# Tuning an antibody Fv against a bacterial cupin domain-containing protein

The starting design is an antibody Fv that sits mainly on the loops of its target, a bacterial cupin domain-containing protein.

Target sequence: METKFYPQREMIFTKHPVFDNVKAAMFITSKEANMACVCLIEIAPGSETPIHKHEEQADSVFVVQGHGETYVNGSWQPIEPGDYLYIPVQGEHGTRNTGTEPLRLFVHHSPPLV

Starting design: VH: QVQLQESGPGLVKPSETLSLTCTVSGFRLTSSLLHWVRQAPGKGLEWLGVIYYRGKTKYNTPFTSRLTISVDTSKNQFSLKLSSVTAADTAVYYCAYMADFVLKHWGQGTLVTVSS VL: EIVLTQSPDFQSVTPKEKVTITCRASQSVEIMLHWYQQKPDQSPKLLIKHAYELHSGIPSRFSGSGSGTDFTLTINSLEAEDAATYYCQQRGNSRITFGQGTKLEIK

Co-folded model of the target and the binder:
């Protein structure tokens, strides 16, 4: 596999397959790699990814843009650009956009979710 | 260790409301992506709907006027009500838990017969 | 609504044969297509997720392929226990649909 390069101007966001009012730009899926999938997730103002968990994947999440809250360790915590979350396998998590601009997250699932 | 168990009456009269409960263990309902699916005898699988955290639902289009899915977090249960049933609603009803964006864990199913 | 059409509806098969089941989606679902096995009087069981990923505990004789609209489930050396009905299922949007099913019976 060659190095994949995604200039910002060429990124394509499509509807998230599970969560309403969430878009994703998929960079790497299990089709390209077996170690991780990598994407940007964008949550519209007033929307959320509901609390859920992964039985097989750990999540690495970095807040790129926007403001909101994340469900971690049984409670909601505020998040802002520059924040990082590591969510272990079986970790309950969700993210909601409490701001007025899109909430953008850089997300890495290991092993690949999709 | 995720377990789902459907329960409810096996016989419902036409025009009445079919009411089922799914009792879950191995996870908290506050993290739920819980689905109902049914299968008429000798037929294929038919998705009915899903309930998300905070009670948001999506229903399969033919059922939007008759179907209610709800959750009771105090009992770790979620429920299905289907109003105005006919013989066409006779089926095995499954609850299913979506993990990793796939319907991974299924209950055993419960047969509901709609008959006079 | 995304319609999934499986082929064939029914197939009588001999042990050790290679069996191929297809699923066609009315719209692209990318790789968001999954395969389930259902034996008589049992709940559906996940076989293949995301078009080609073998679920944990599923024998390696099962494989999946495809993306977009055309998908295939293959059983490379059929065993008697593989007699079952097979369903494809999509989640290319927030609504789930299943194919009509493919029933495999052993000769």
């Amino acid at each position: 596999m060659e190095t994949k390069f995604y200039p910002q101007r060429e990124m394509i966001f499509t509807k998230h397959p599970v969560f309403d009012n969430v878009k994703a730009a998929m960079f790497i899926t299990s089709k390209e790699a077996n170690m991780a999938c990598v994407c940007l997730i964008e949550i519209a103002p007033g929307s959320e990814t509901p609390i859920h968990k992964h039985e097989e994947q750990a999540d690495s999440v970095f807040v790129v843009q926007g403001h909101g809250e994340t469900y971690v360790n049984g409670s909601w915590q505020p998040i802002e650009p520059g924040d990082y979350l590591y969510i272990p396998v079986q970790g309950e998590h969700g993210t909601r956009n409490t701001g007025t601009e899109p909430l953008r997250l850089f997300v890495h699932h290991s092993p690949p979710l999709v | 260790q995720v377990q789902l168990q459907e329960s409810g009456p096996g016989l419902v009269k036409p025009s009445e409301t079919l009411s089922l409960t799914c009792t879950v263990s191995g996870f908290r309902l506050t993290s739920s992506l819980l689905h109902w699916v049914r299968q008429a005898p000798g037929k294929g699988l038919e998705w009915l709907g899903v309930i998300y955290y905070r009670g948001k639902t999506k229903y399969n289009t033919p059922f939007t006027s008759r179907l209610t899915i709800s959750v009771d977090t105090s009992k770790n249960q979620f429920s299905l009500k289907l109003s105005s049933v006919t013989a066409a609603d006779t089926a095995v009803y499954y609850c299913a838990y979506m993990a990793d964006f796939v319907l991974k864990h299924w209950g055993q199913g419960t047969l509901v017969t709609v008959s006079s | 609504e995304i319609v999934l059409t499986q082929s064939p509806d029914f197939q009588s098969v001999t042990p050790k044969e290679k069996v191929t089941i297809t699923c066609r989606a009315s719209q692209s679902v990318e790789i968001m297509l999954h395969w389930y096995q259902q034996k008589p009087d049992q709940s559906p069981k996940l076989l293949i997720k995301h078009a080609y990923e073998l679920h944990s505990g599923i024998p390696s004789r099962f494989s999946g392929s495809g993306s977009g609209t055309d998908f295939t489930l293959t059983i490379n050396s059929l065993e008697a226990e593989d007699a079952a009905t097979y369903y494809c299922q999509q989640r290319g949007n927030s609504r789930i649909t299943f194919g009509q099913g493919t029933k495999l019976e052993i000769k």

All structures and outcomes here are computed predictions, untested by experiment. Binder residues carry H: (heavy chain) or L: (light chain), target residues have no prefix, and numbering runs sequentially along each chain.

In CDR-H3, H:Phe101 nestles among target His16, Val18, Phe19, His54 and Leu113, while H:Lys104 forms salt bridges with Glu55 and Glu56. Basic residues in the other heavy-chain loops pair with target Asp20, Glu48 and Glu92. The light chain lies against target Pro17, Val18, Ser30, Lys31 and Val114.

Each round is compared with the reference, the best design so far, which at first is the starting design.

## Round 1: glycine in place of H:Asp100

Is glycine in place of H:Asp100 deleterious to binding of the target?

Prediction: Yes, strongly deleterious.

This CDR-H3 aspartate rests against target His54 and hydrogen-bonds to it and to the Glu55 backbone, despite the nearby negative charges of Glu55 and Glu56. The glycine variant cannot be placed reliably. Losing those bonds and loosening the loop probably outweighs any relief from repulsion.

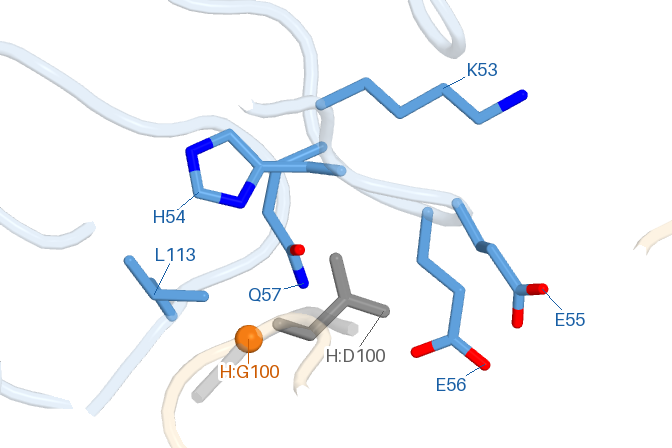
Glycine in place of H:Asp100 near target His54, Glu55 and Glu56, with the old side chain gray, the new residue orange and the target's residues blue. Each close-up shows one of several predicted models, with close polar atoms joined by dashes; the description keeps to bonds found in a majority of the models.

## Round 2: serine in place of L:Tyr52

Would serine in place of L:Tyr52 help or hurt the interaction with the target?

Prediction: Hurt.

The CDR-L2 tyrosine lies against target Lys31, whose long hydrocarbon stem suits an aromatic ring. No dependable complex emerges with serine, which is presumably too small to supply that surface. Tyrosine stays.

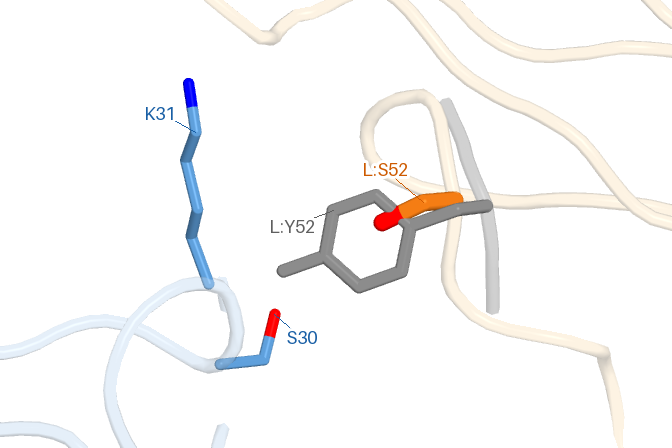
Serine in place of L:Tyr52, beside target Ser30 and Lys31.

## Round 3: tryptophan in place of H:Asp100

Is tryptophan in place of H:Asp100 harmful or helpful?

Prediction: Very harmful, apparently.

Tryptophan cannot accept hydrogen bonds as aspartate can at target His54 and the Glu55 backbone, and its bulk may crowd that loop. The variant's position is uncertain, so this explanation is an inference.

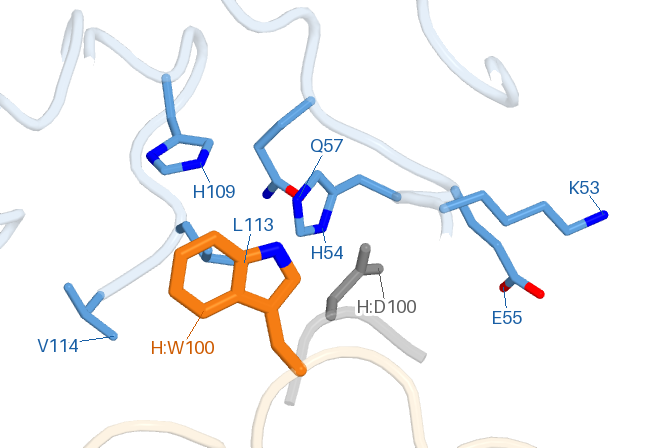
Tryptophan in place of H:Asp100, overlaid on the reference pose near target His54, Glu55 and Leu113.

## Round 4: histidine in place of H:Ala99

Histidine in place of H:Ala99: keep or toss, binding-wise?

Prediction: Toss; modelled binding worsens sharply.

This CDR-H3 alanine tucks its methyl group against target Glu55. With histidine, the binder finds no convincing placement. A ring may simply not fit so close to the target.

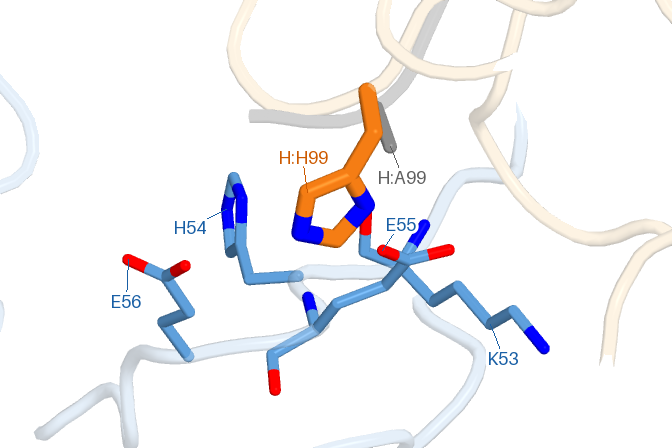
Histidine in place of H:Ala99, overlaid on the reference pose near target His54 and Glu55.

## Round 5: arginine in place of H:Ser31

Is arginine in place of H:Ser31 worth trying?

Prediction: Probably not; binding is expected to fall steeply.

The CDR-H1 serine touches target His52 and Glu92 and hydrogen-bonds to the latter. Arginine could in principle pair with that glutamate, yet no trustworthy pose results. The spot may be too tight, and H:Arg28 already provides Glu92 with a positive partner.

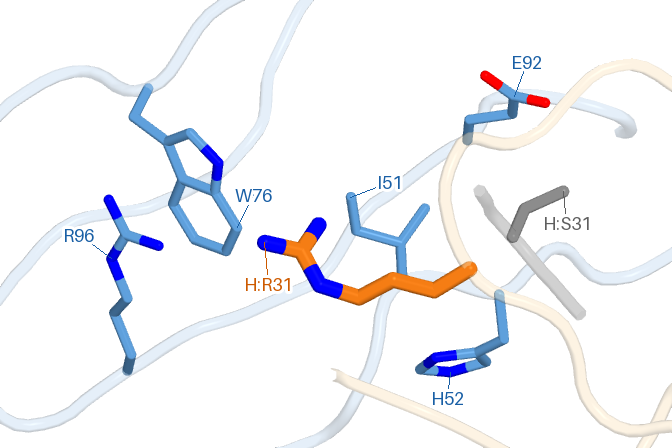
Arginine in place of H:Ser31, overlaid on the reference pose near target Ile51, His52 and Glu92.

## Round 6: arginine in place of H:His105

How does arginine in place of H:His105 look for binding?

Prediction: Poor; computed binding deteriorates.

This CDR-H3 histidine leans on target Glu55 and hydrogen-bonds to it. Arginine's contacts cannot be read with confidence. The compact ring may matter more than added charge, since H:Lys104 already pairs with Glu55.

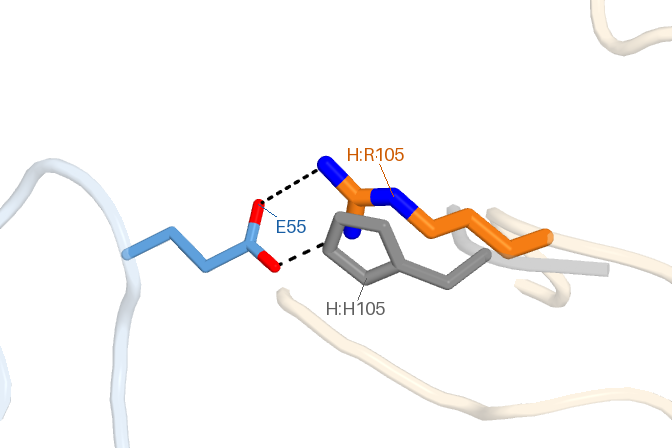
Arginine in place of H:His105, beside target Glu55.

## Round 7: isoleucine in place of L:Asn93

Is isoleucine in place of L:Asn93 deleterious to binding?

Prediction: Yes, deleterious. The starting design remains the reference.

The CDR-L3 asparagine only grazes target Pro17, and the isoleucine variant has no reliable pose, so contacts do not explain the loss. A branched, nonpolar side chain might disturb the loop's shape.

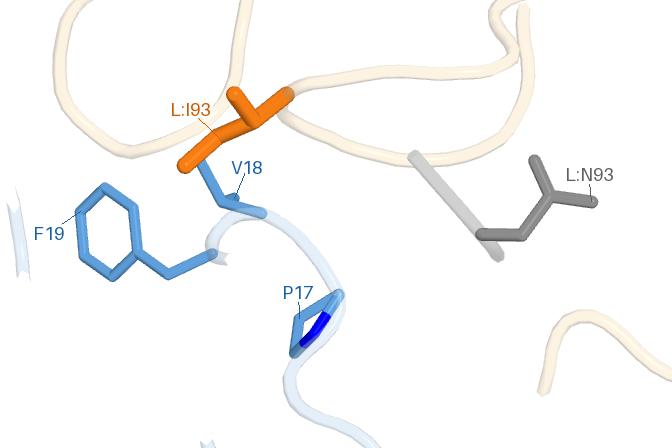
Isoleucine in place of L:Asn93, overlaid on the reference pose near target Pro17, Val18 and Phe19.

## Round 8: glutamine in place of L:Glu53

Would glutamine in place of L:Glu53 help or hurt the interaction?

Prediction: Help. This variant becomes the reference.

Glutamine keeps this CDR-L2 position's hydrogen bond to target Ser30 and also settles against that residue. Elsewhere, L:Ser67 gains a hydrogen bond to target Lys31, and L:Arg91 to the Pro17 backbone. The glutamate has no salt bridge to the target, so a neutral amide of similar shape is plausibly easier to bury.

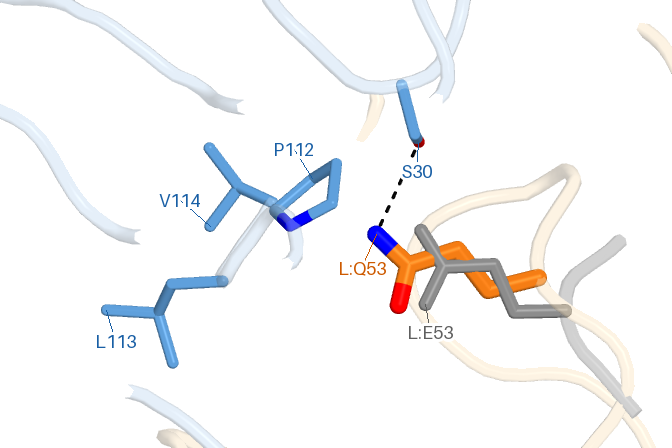
Glutamine in place of L:Glu53, with target Ser30, Pro112, Leu113 and Val114.

## Round 9: glutamine in place of L:Ser94

Is glutamine in place of L:Ser94 harmful or helpful?

Prediction: Very helpful, apparently. The mutation joins the reference.

The CDR-L3 serine scarcely reaches target Pro17 and Asp20. Glutamine contacts target Val18 and hydrogen-bonds to its backbone, suggesting that the extra length bridges a gap. H:Asp100 also firms up its hydrogen bond to target His54, and H:Arg54 no longer sits near the like charge of target Arg96.

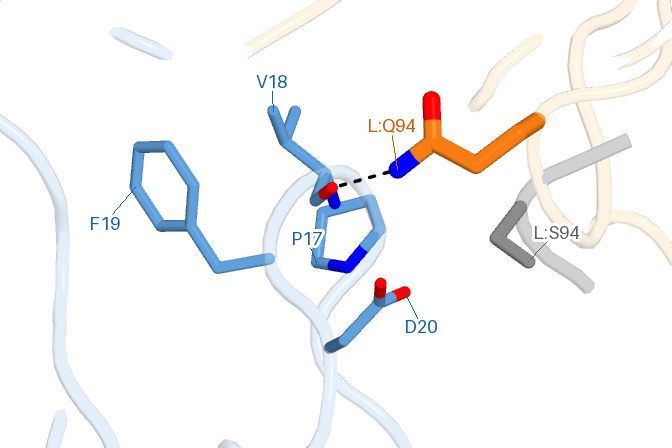
Glutamine in place of L:Ser94, along target Pro17, Val18, Phe19 and Asp20.

## Round 10: serine in place of H:Asp100

Serine in place of H:Asp100: keep or toss?

Prediction: Toss; modelled binding is far worse.

In the reference, aspartate fits against target His54, Glu55 and Leu113, bonding to His54 and the Glu55 backbone. Serine is polar but shorter, and yields no credible complex. Together with glycine and tryptophan, it suggests that the site depends on the carboxylate's reach and geometry.

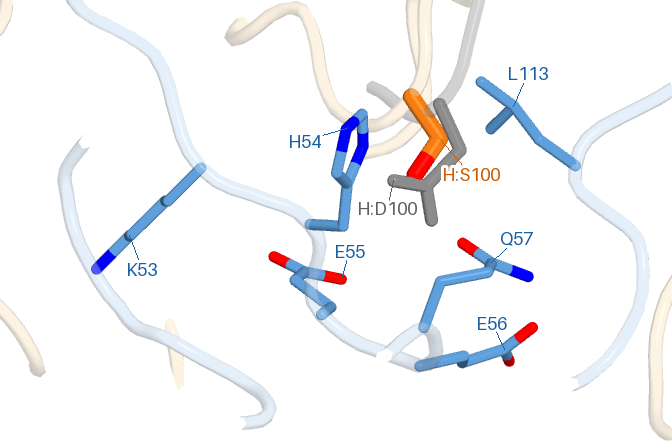
Serine in place of H:Asp100, near target His54, Glu55, Glu56 and Leu113.

## Round 11: tryptophan in place of H:Leu33

Is tryptophan in place of H:Leu33 worth it?

Prediction: Probably, yes. A large gain in binding is expected, and the mutation is carried forward.

The CDR-H1 leucine makes no lasting contact with the target. Tryptophan reaches target Val18 and Phe19, and its broad ring likely buries more of this hydrophobic patch. H:Asp100 gains a hydrogen bond to the target's Glu56 backbone, and L:Asn93 to Lys15. In exchange, H:Asp100 loses its packing against target Leu113, and L:Gln94 against Val18.

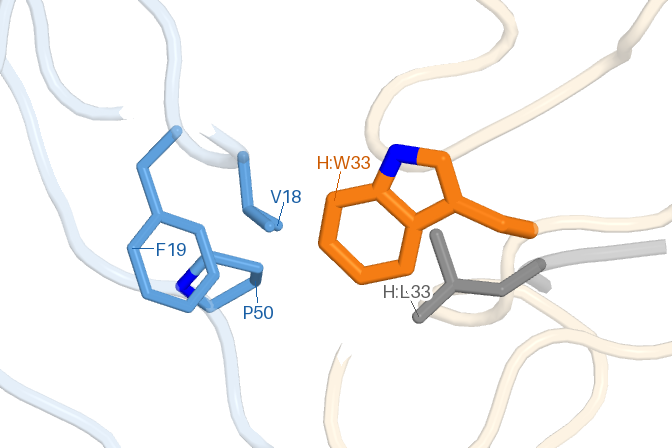
Tryptophan in place of H:Leu33, with target Val18, Phe19 and Pro50.

## Round 12: leucine in place of L:Tyr52

How does leucine in place of L:Tyr52 look for binding?

Prediction: Poor; computed binding declines.

Tyrosine now covers target Ser30 and Lys31, whereas leucine meets only Lys31. L:Gln53 loses a hydrogen bond to the target's Pro112 backbone and L:Ser67 stops pressing on Lys31, although H:Trp33 picks up Pro50. As with serine, the broad aromatic ring seems to be missed.

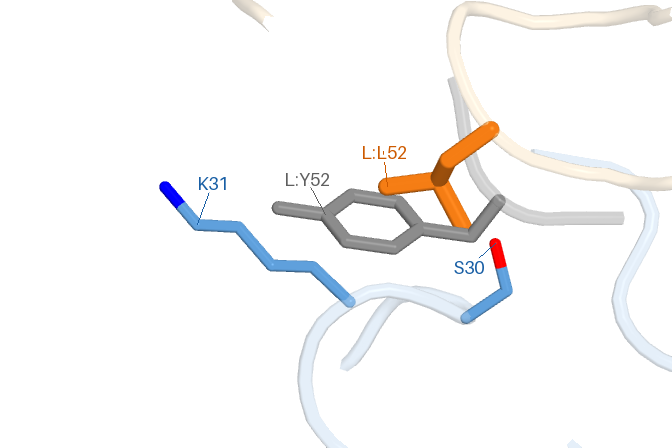
Leucine in place of L:Tyr52, beside target Ser30 and Lys31.

## Round 13: lysine in place of L:Arg91

Is lysine in place of L:Arg91 deleterious to binding?

Prediction: Yes, deleterious.

The CDR-L3 arginine hydrogen-bonds to the backbone of target Pro17 and lies against Val18. Lysine preserves the charge and the bond but gives up the Val18 contact, perhaps because it lacks arginine's wide, flat end group.

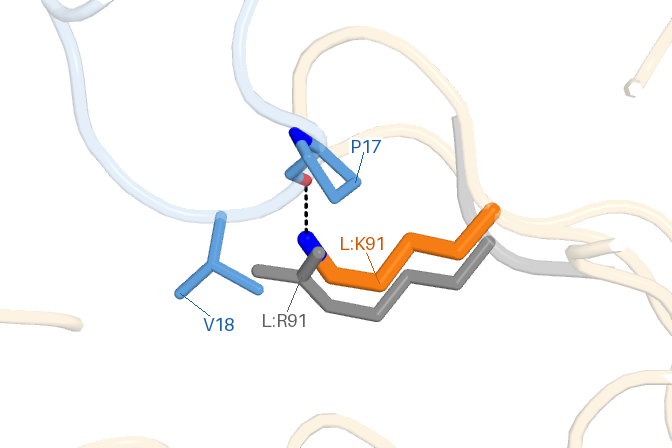
Lysine in place of L:Arg91, beside target Pro17 and Val18.

## Round 14: tyrosine in place of H:Trp33

Would tyrosine in place of H:Trp33 help or hurt the interaction?

Prediction: Hurt, and badly.

Both rings touch target Val18 and Phe19, but the surroundings shift. Hydrogen bonds disappear from H:Tyr52 to target Asp20, from H:Tyr53 to the Asp20 backbone, and from H:Asp100 to the Glu56 backbone. New contacts of H:Ser31 with target Ile51 and Glu92, and of H:Tyr52 with Pro50, do not compensate. Tryptophan, larger than tyrosine or leucine, may seat the neighbouring loops better.

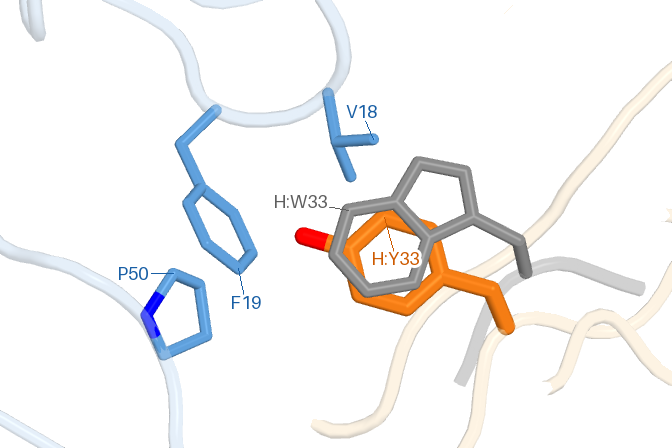
Tyrosine in place of H:Trp33, with target Val18, Phe19 and Pro50.

## Round 15: tryptophan in place of L:Arg91

Is tryptophan in place of L:Arg91 harmful or helpful?

Prediction: Very harmful, apparently.

Tryptophan retains contact with target Val18 but drops the Pro17 backbone bond, the reverse of lysine's trade. Hydrogen bonds from H:Tyr53 to the target's Asp20 backbone and from L:Asn93 to Lys15 also go, as does the contact of L:Tyr52 with Ser30. Arginine probably suits this position because it bonds and packs at once.

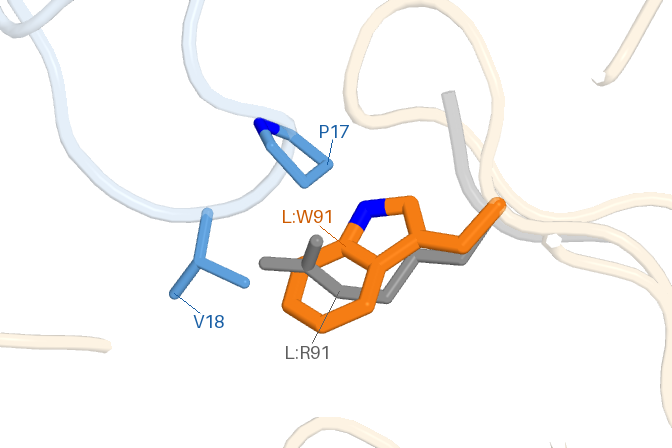
Tryptophan in place of L:Arg91, beside target Pro17 and Val18.

## The resulting design and what the target wants

The best design is the round 11 variant, with glutamine in place of both L:Glu53 and L:Ser94, and tryptophan in place of H:Leu33. It is predicted to bind far better than the start, and its interface is modelled with confidence.

Final design: VH: QVQLQESGPGLVKPSETLSLTCTVSGFRLTSSWLHWVRQAPGKGLEWLGVIYYRGKTKYNTPFTSRLTISVDTSKNQFSLKLSSVTAADTAVYYCAYMADFVLKHWGQGTLVTVSS VL: EIVLTQSPDFQSVTPKEKVTITCRASQSVEIMLHWYQQKPDQSPKLLIKHAYQLHSGIPSRFSGSGSGTDFTLTINSLEAEDAATYYCQQRGNQRITFGQGTKLEIK

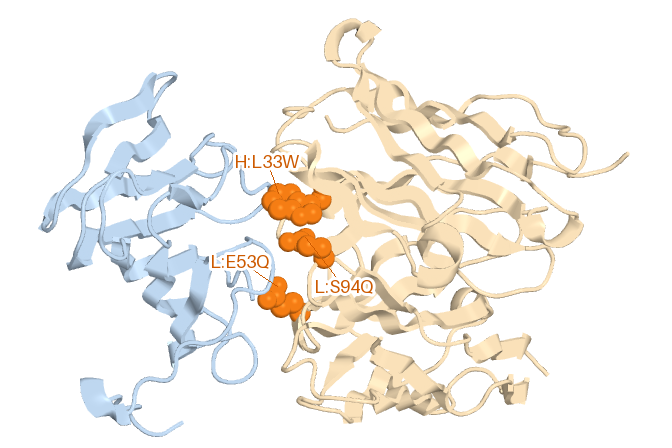
The whole final complex, with the target pale blue, the binder pale orange and the side chains that differ from the start as orange spheres.

The predictions favor large aromatic side chains over target Val18 and Phe19: tryptophan specifically at H:33, alongside H:Phe101, which is never varied here. Along the same target loop, they favor long polar side chains that reach the backbone, with L:Arg91 bonding to Pro17 and L:Gln94 to Val18. L:Gln94 also hydrogen-bonds to target Asp20, and L:Asn93 to Lys15.

At target His54 to Glu56, they favor a close fit from small H:Ala99 and hydrogen-bonding H:Asp100 and H:His105, flanked by the untested salt bridges of H:Lys104 and L:Lys49. Near target Ser30 and Lys31, they favor aromatic L:Tyr52 and neutral L:Gln53.

They argue against replacing H:Asp100, adding bulk at H:Ala99 or H:Ser31, and introducing arginine merely because a target glutamate is near. Even conservative swaps, such as lysine in place of L:Arg91 or tyrosine in place of H:Trp33, are predicted to weaken binding.